Side-chain choices in a minibinder against universal stress protein E

The target was universal stress protein E from Gammaproteobacteria: MAMYQNMLVVIDPNQDDQPALRRAVYLHQRIGGKIKAFLPIYDFSYEMTTLLSPDERTAMRQGVISQRTAWIREQAKYYLEAGVPIEIKVVWHNRPFEAIIQEVIAGSHDLVLKMAHQHDRLEAVIFTPTDWHLLRKCPSPVWMVKDQPWPEAAKPWSP

The starting design was a minibinder of 65 residues: MSEEVRKIAEGYKALLKILYRAQKDDEEDRRFFREAAREILSQLKTVYGFTDEELKKFMDEVLSQ

Predicted structure:
Amino acid sequence: MAMYQNMLVVIDPNQDDQPALRRAVYLHQRIGGKIKAFLPIYDFSYEMTTLLSPDERTAMRQGVISQRTAWIREQAKYYLEAGVPIEIKVVWHNRPFEAIIQEVIAGSHDLVLKMAHQHDRLEAVIFTPTDWHLLRKCPSPVWMVKDQPWPEAAKPWSP
Amino acid sequence: MSEEVRKIAEGYKALLKILYRAQKDDEEDRRFFREAAREILSQLKTVYGFTDEELKKFMDEVLSQ
């Protein structure tokens, strides 16, 4: 019976390096399975502007989704070229933890990987409100991955 | 410990068992397991309030056959 065959990786929108994706690929190399690279995005100012018609607003959301999807594909390009089964999904959603949990349920994801930040001075992981909601409410295990780089030899994939 | 927390903790345990058994015979695989275990134990303690005794029992089960 295979476990952890359907991983959800929450992409960090604020940096190109994706430690959570790297760890999911490492796990895939050991036990197989597929990966969904998932990013919920939202811009409140964008949704509240009166300068755009509803159709223009919809088109602009789709444009931002497409742009972020291409950006994630660039971060994953060497994994994809190597045949790692990564699906990329960007959704427009105003509550990230809800979007993640909804995706876990809808996609039957049995493991979530998400980056957590470490406070250098305290050497402690800092959980955001989204992280806390996710850890408390997600029906599948959530592995909060440190943002520290792995040793060079430990990287699961490097060109 | 609530039933929801216990069920999620079983999931973390299963993950670490898989990683423990999937190690290749080299130092980087052993380091990967140790760091994964450290991260997950930290989550159990910080988020779910596991005591040191509960963490030890958790890891004893991970390392058992």

The site centred on target strand residues L111, V142, W143 and M144. Around them lay a target helix carrying R23, Y26, L27, R30 and I31, another carrying W132 and L135, and loops contributing Y4, P141 and W150. The binder laid two helices across this surface, the first presenting Y12, L15 and I18, and the second D29, F32, E39, Q43 and V47.

All structures and effects described here were predicted by a model and have not been verified by experiment. Each mutant was made from, and compared with, the best design up to that point, called the reference. Substitutions always refer to the binder.

The first mutant was K24→R + A36→E. Loop residue K24 had no stable contact with the target, while A36, on the second helix, rested against target W143. The predicted standing of this pair was far below the reference. R24 found no partner. E36 formed a salt bridge with target R23 and a hydrogen bond with W143, but binder E39 lost those same interactions. The new glutamate may have crowded out an existing one, so its contacts came at a price.

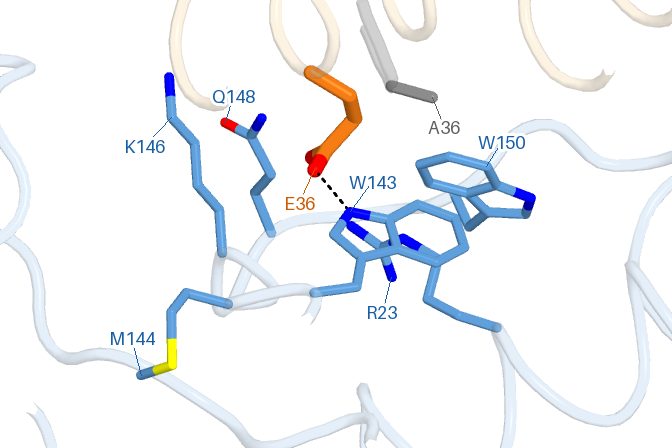
A36→E near target R23, W143 and K146, with the old side chain in gray, the new one in orange and target residues in blue. In every panel, a dashed line is a polar contact in that particular model; the discussion ignores those that don't recur across predictions.

L15→Q changed a first-helix leucine that nestled among target Y4, L111 and W143. This form was predicted to grip the target far less tightly, and no reliable bound arrangement emerged. Glutamine is close to leucine in size, but its amide needs hydrogen-bond partners, which this hydrophobic patch probably could not supply.

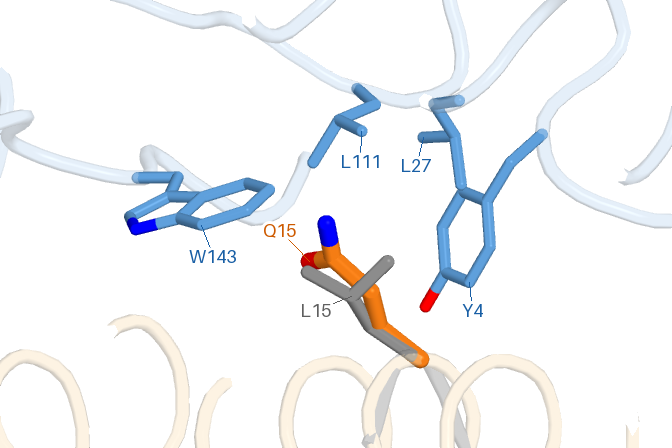
L15→Q, overlaid on the reference pose, among target Y4, L27, L111 and W143.

A36→G removed the methyl group that lay against target W143. Binding was expected to increase, and the mutant became the reference. G36 only grazed the tryptophan, while binder F32 gained contact with target P151 and binder E39 with target V145; binder L19 lost target L27. Glycine usually costs a helix some stability, but here the extra room may have let its neighbours settle more closely.

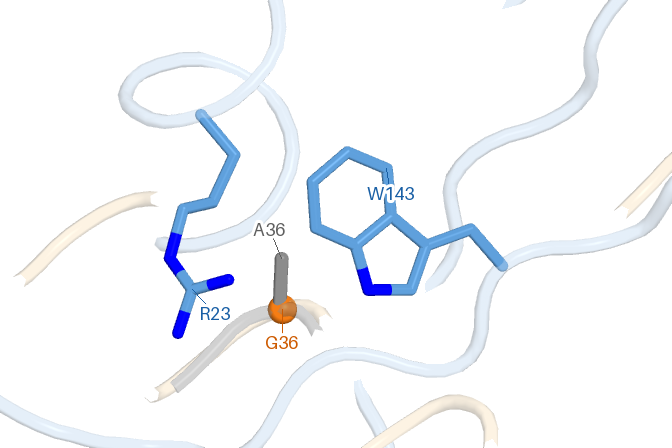
A36→G beside target R23 and W143.

G11→K + Y12→Q altered adjacent first-helix positions. G11 made a backbone hydrogen bond with target Y4, and Y12 lay on target P141 and V142, hydrogen-bonding to the latter's backbone. With both in place, the modelled binder appeared to underperform the reference. The hydrogen bonds survived and K11 reached target P141, but Q12 lacked the tyrosine's packing, and binder F32 lost target P151. Reduced packing may have mattered, though neither substitution could be blamed alone.

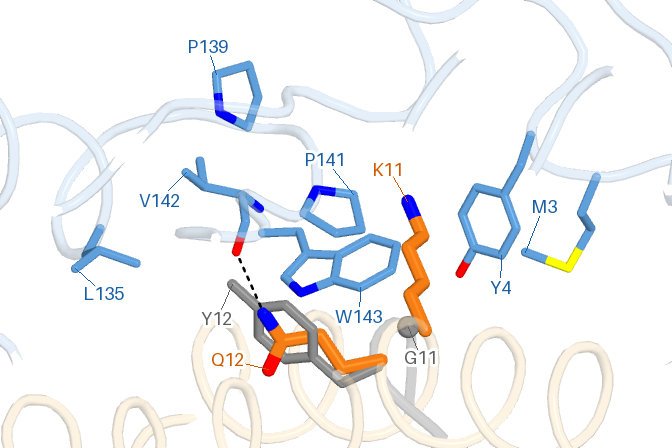
G11→K + Y12→Q near target Y4, P141 and V142.

In L15→F + E28→N, the leucine had sat among target Y4, L111 and W143, and second-helix E28 had brushed target Y26 and W150. The pair was predicted to be a setback. F15 kept the leucine's partners and N28 engaged target Y26, but binder G11 lost its bond to target Y4, A14 left target M3, and F32 left target P151. The larger ring may have nudged the first helix out of place.

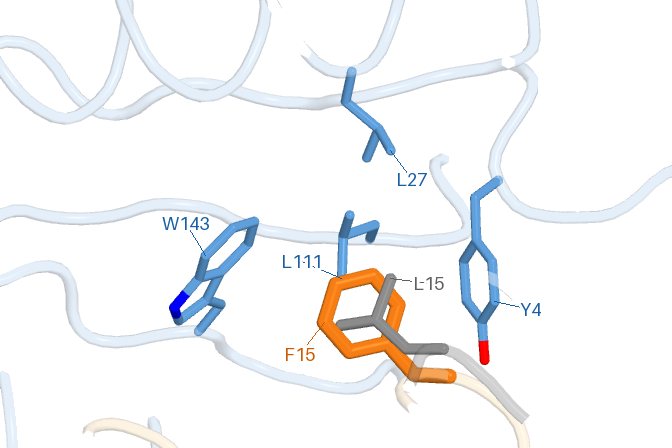
L15→F among target Y4, L27, L111 and W143.

V5→D put a charge at a first-helix position with no consistent target contact. Its computed standing was below the reference. D5 also stayed clear of the target, and contact with target P151 passed from binder F32 to binder R31. The contacts offered no clear explanation.

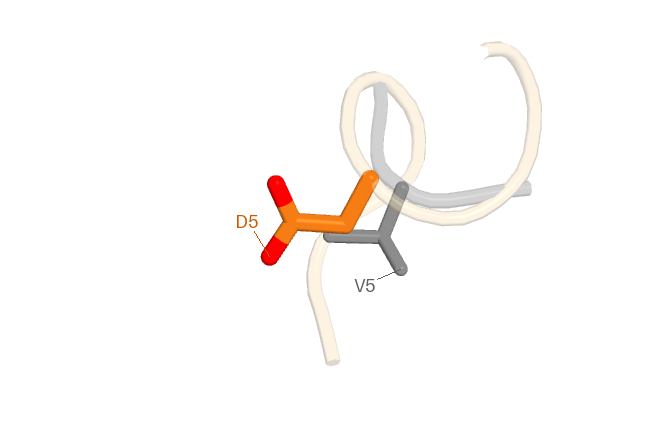
V5→D, with no target residue near enough to be drawn.

I18→V + R31→F changed a first-helix isoleucine touching target Y4 and I31, and a second-helix arginine lying against target W150. This form was predicted to hold the target less tightly. V18 kept its partners and added target M3, while F31 touched target W150 and took over P151 from binder F32. Valine may have filled its space less well, or the new ring may have disturbed its neighbour.

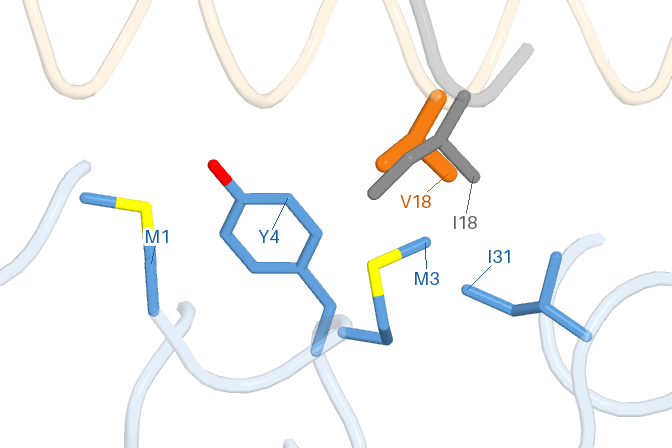
I18→V near target M3, Y4 and I31.

D29→P replaced a second-helix aspartate that hydrogen-bonded to target Y26 and formed a salt bridge with target R30. Binding was expected to fall sharply relative to the reference. P29 hardly reached either residue. Proline has neither a carboxylate nor a backbone NH, so it probably removed a polar anchor and may also have strained the helix.

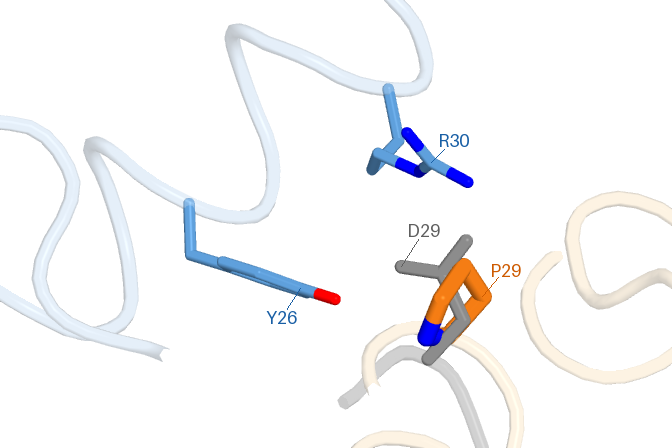
D29→P beside target Y26 and R30.

L15→W + E28→Y placed aromatic rings where leucine had met target Y4, L111 and W143, and where glutamate had skimmed target Y26 and W150. With these in place, the binder was modelled to fall far short of the reference. W15 retained the leucine's partners and Y28 lay against target Y26 and E152, yet binder F32 and E39 lost target P151 and V145, respectively. Together with the phenylalanine mutant, this suggested limited room at position 15, although both mutants also changed position 28.

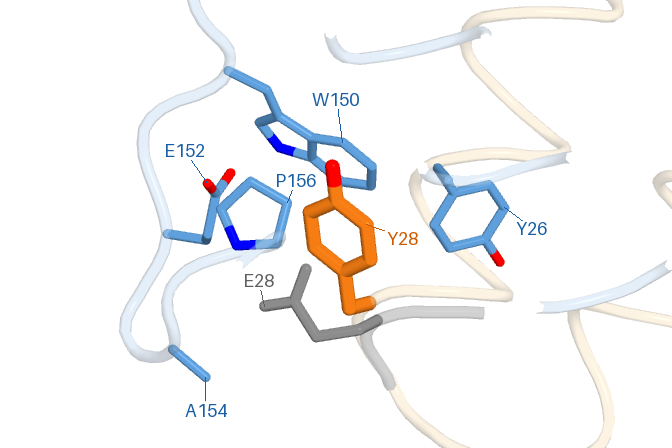
E28→Y near target Y26, W150 and E152.

D29→N + F32→L changed the aspartate paired with target Y26 and R30, and a second-helix ring surrounded by target R23, Y26, W143, W150 and P151. The prediction was a large setback. N29 made a hydrogen bond to target R30 in place of the salt bridge and lost Y26, while L32 retained only target Y26 and W150. Losing the charge and losing the broad aromatic face could each have contributed.

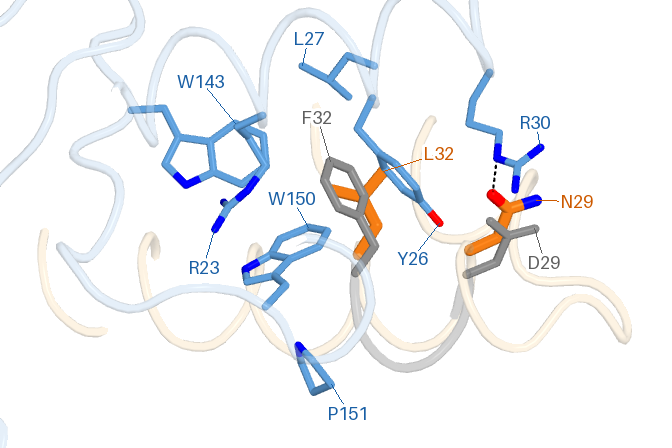
D29→N + F32→L among target R23, Y26, R30, W143 and W150.

L15→E + R31→K exchanged the leucine facing target Y4, L111 and W143, and the arginine on target W150. This set stood far below the reference in the predictions, and the binder could not be placed with confidence. Lysine preserved the arginine's charge, so the likelier cause was a carboxylate in the hydrophobic patch, echoing the glutamine result at position 15.

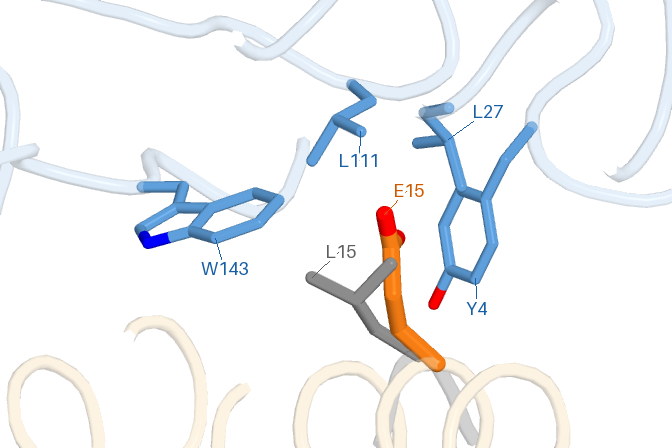
L15→E, overlaid on the reference pose, among target Y4, L27, L111 and W143.

V5→D + I18→F combined a position lacking regular target contact with the isoleucine beside target Y4 and I31. This form was predicted to grip more tightly, and both substitutions were carried forward. F18 spanned target M3, Y4 and I31, whereas D5 only grazed target R136. Nearby, binder L19 regained target L27, and binder L15 gained a backbone hydrogen bond to target Y4 while losing W143. Since V5→D alone had been unfavourable on the same reference, the gain was attributable to I18→F, whose ring probably covered this patch more fully.

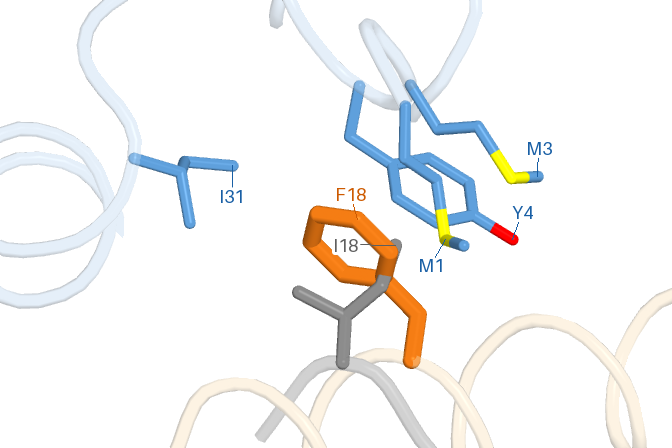
I18→F near target M3, Y4 and I31.

G36→N added a side chain where glycine had lightly touched target R23 and W143. Binding was expected to decrease greatly, and no dependable complex was obtained. With glycine preferred to alanine, and both the glutamate and asparagine mutants faring badly, the simplest inference was that the helix passed too close to the target here to accommodate much of a side chain.

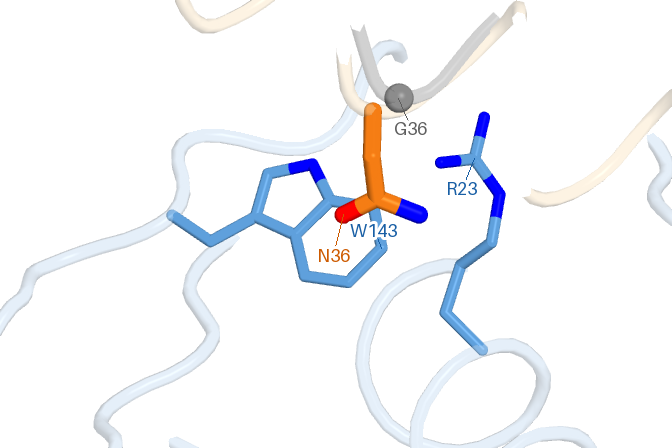
G36→N, overlaid on the reference pose, beside target R23 and W143.

G11→M replaced a glycine that now made only glancing contact with target Y4 and P141. With methionine in place, the modelled binder appeared to match the reference, which was retained. M11 lay against target S140 and P141. Perhaps the added contact only repaid the cost of ordering a flexible side chain.

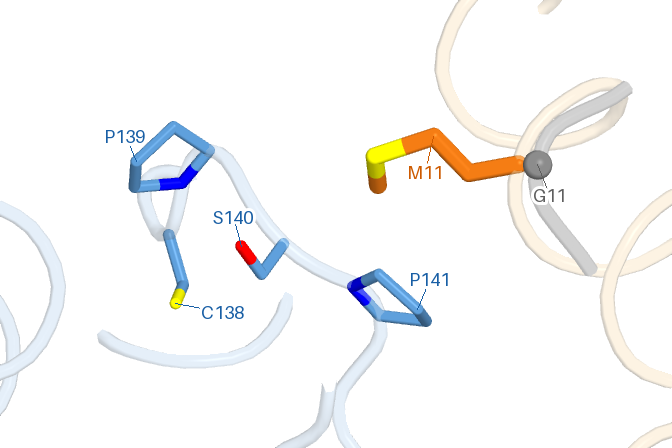
G11→M beside target P139, S140 and P141.

Y12→Q + Y48→F changed two tyrosines. Y12 lay on target P141 and V142 and bonded to the V142 backbone, while second-helix Y48 hydrogen-bonded to the backbone of target L135. The pair was a predicted improvement and became the reference. Q12 kept the backbone bond and contact with target P141, whereas F48 scarcely touched target L135. Binder L15, D29 and F33 gained packing against target P141, Y26 and L27, respectively, although some other contacts lapsed. The binder may have reseated favourably. Because Y12→Q had also appeared in an unfavourable pair, and Y48→F was never isolated, the credit belonged to the combination.

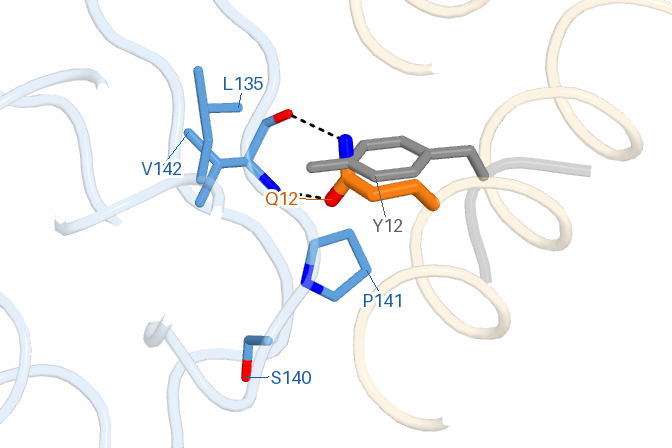
Y12→Q near target L135, P141 and V142.

G11→K changed the glycine that just brushed target P141. Its predicted standing was about level with the reference, and it was not kept. K11 rested on target P141, much as methionine had. The position seemed tolerant, and since K11 and Q12 coexisted here without cost, their earlier setback probably depended on the surrounding sequence.

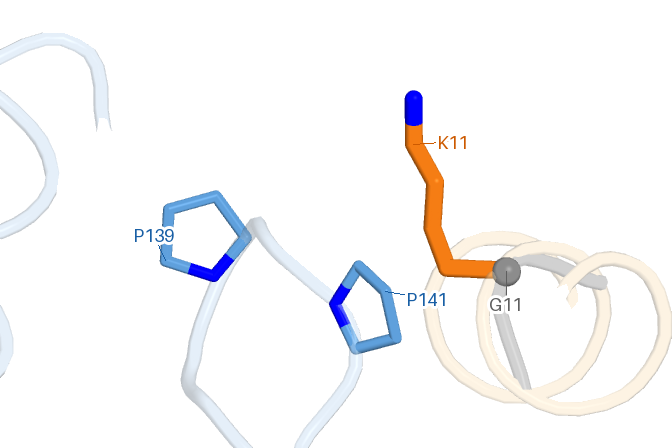
G11→K beside target P139 and P141.

E28→K reversed the charge of a residue now lying against target Y26. This form was predicted to grip about as tightly, so the reference stayed. K28 kept that packing and added a backbone hydrogen bond with target Y26 and a salt bridge to target E152, while binder E35 lost target W150. Surface salt bridges compete with water, which may explain why this one brought no net gain.

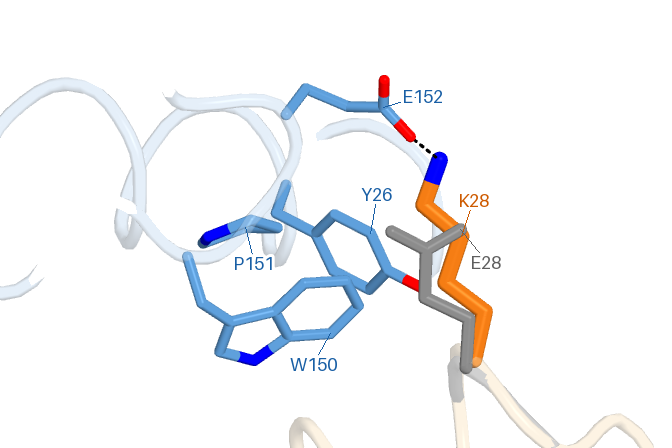
E28→K near target Y26, W150 and E152.

In R31→K + F32→L, the arginine had touched target W150, and the phenylalanine had contacted target R23, Y26, L27, W143, W150 and P151. Binding was expected to drop far below that of the reference. K31 still met target W150, but L32 lost target R23, L27 and P151. A new salt bridge from binder D26 to target R30 did not compensate. Both mutants containing F32→L had fared very poorly, pointing to a need for the ring, although neither tested it alone.

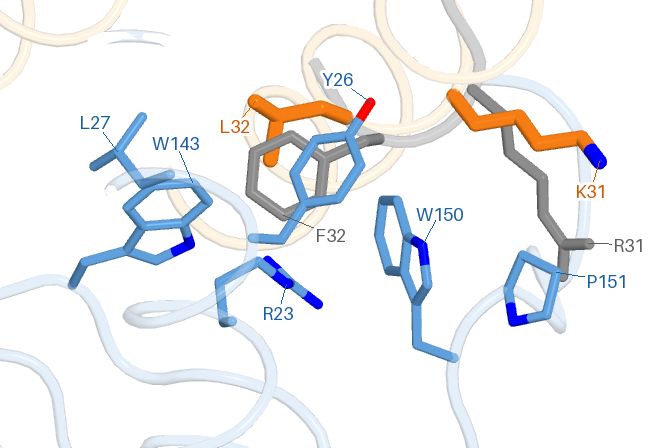
R31→K + F32→L among target R23, Y26, L27, W143, W150 and P151.

R6→K + G11→K changed a first-helix arginine with no lasting target contact and the glycine at the edge of target P141. With both in place, the binder appeared in the model to match the reference, and neither was adopted. K6 stayed off the target, K11 again lay on target P141, and binder D29 added packing against target R30. Neither position seemed sensitive to these changes.

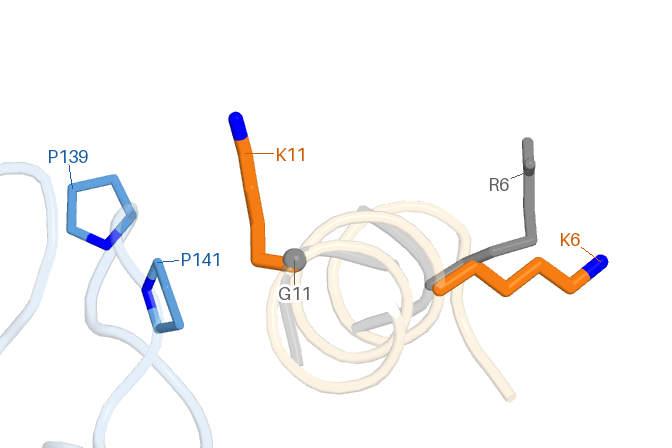
R6→K + G11→K, shown with target P139 and P141.

The best design overall carried V5→D + Y12→Q + I18→F + A36→G + Y48→F. It was predicted to bind far better than the starting design, and its interface was modelled with confidence.

Its sequence was: MSEEDRKIAEGQKALLKFLYRAQKDDEEDRRFFREGAREILSQLKTVFGFTDEELKKFMDEVLSQ

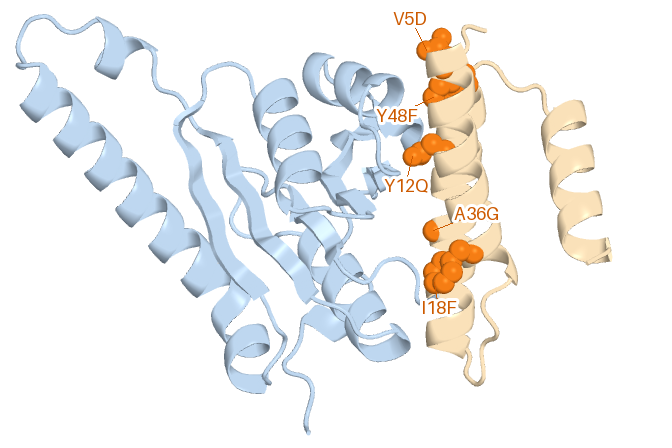
The whole final complex, with the target in pale blue, the binder in pale orange and side chains that differ from the start as orange spheres.

Against this target, the predictions favoured hydrophobic side chains sized to their positions. These were leucine at binder position 15, against target Y4, L111 and P141; phenylalanine at 18, over target Y4 and I31; and phenylalanine at 32, among target Y26, W143 and W150. They favoured glycine at 36, where the second helix passed target W143.

The preferred polar anchor was aspartate at binder position 29, paired with target Y26 and R30. Glutamine at 12 preserved the bond to the target V142 backbone and was favoured together with phenylalanine at 48. Binder E39 bonded to target R23, W143 and K146, binder Q43 to the backbone of target V142 and M144, and binder V47 lay against target F127, W132 and L135, though these positions were never varied. Binder positions 6, 11 and 28 accepted lysine with little predicted effect.

The predictions argued against polar or charged residues at binder position 15, and probably against large rings there. They also disfavoured added bulk at 36, loss of the carboxylate at 29, and mutants that gave up the aromatic ring at 32.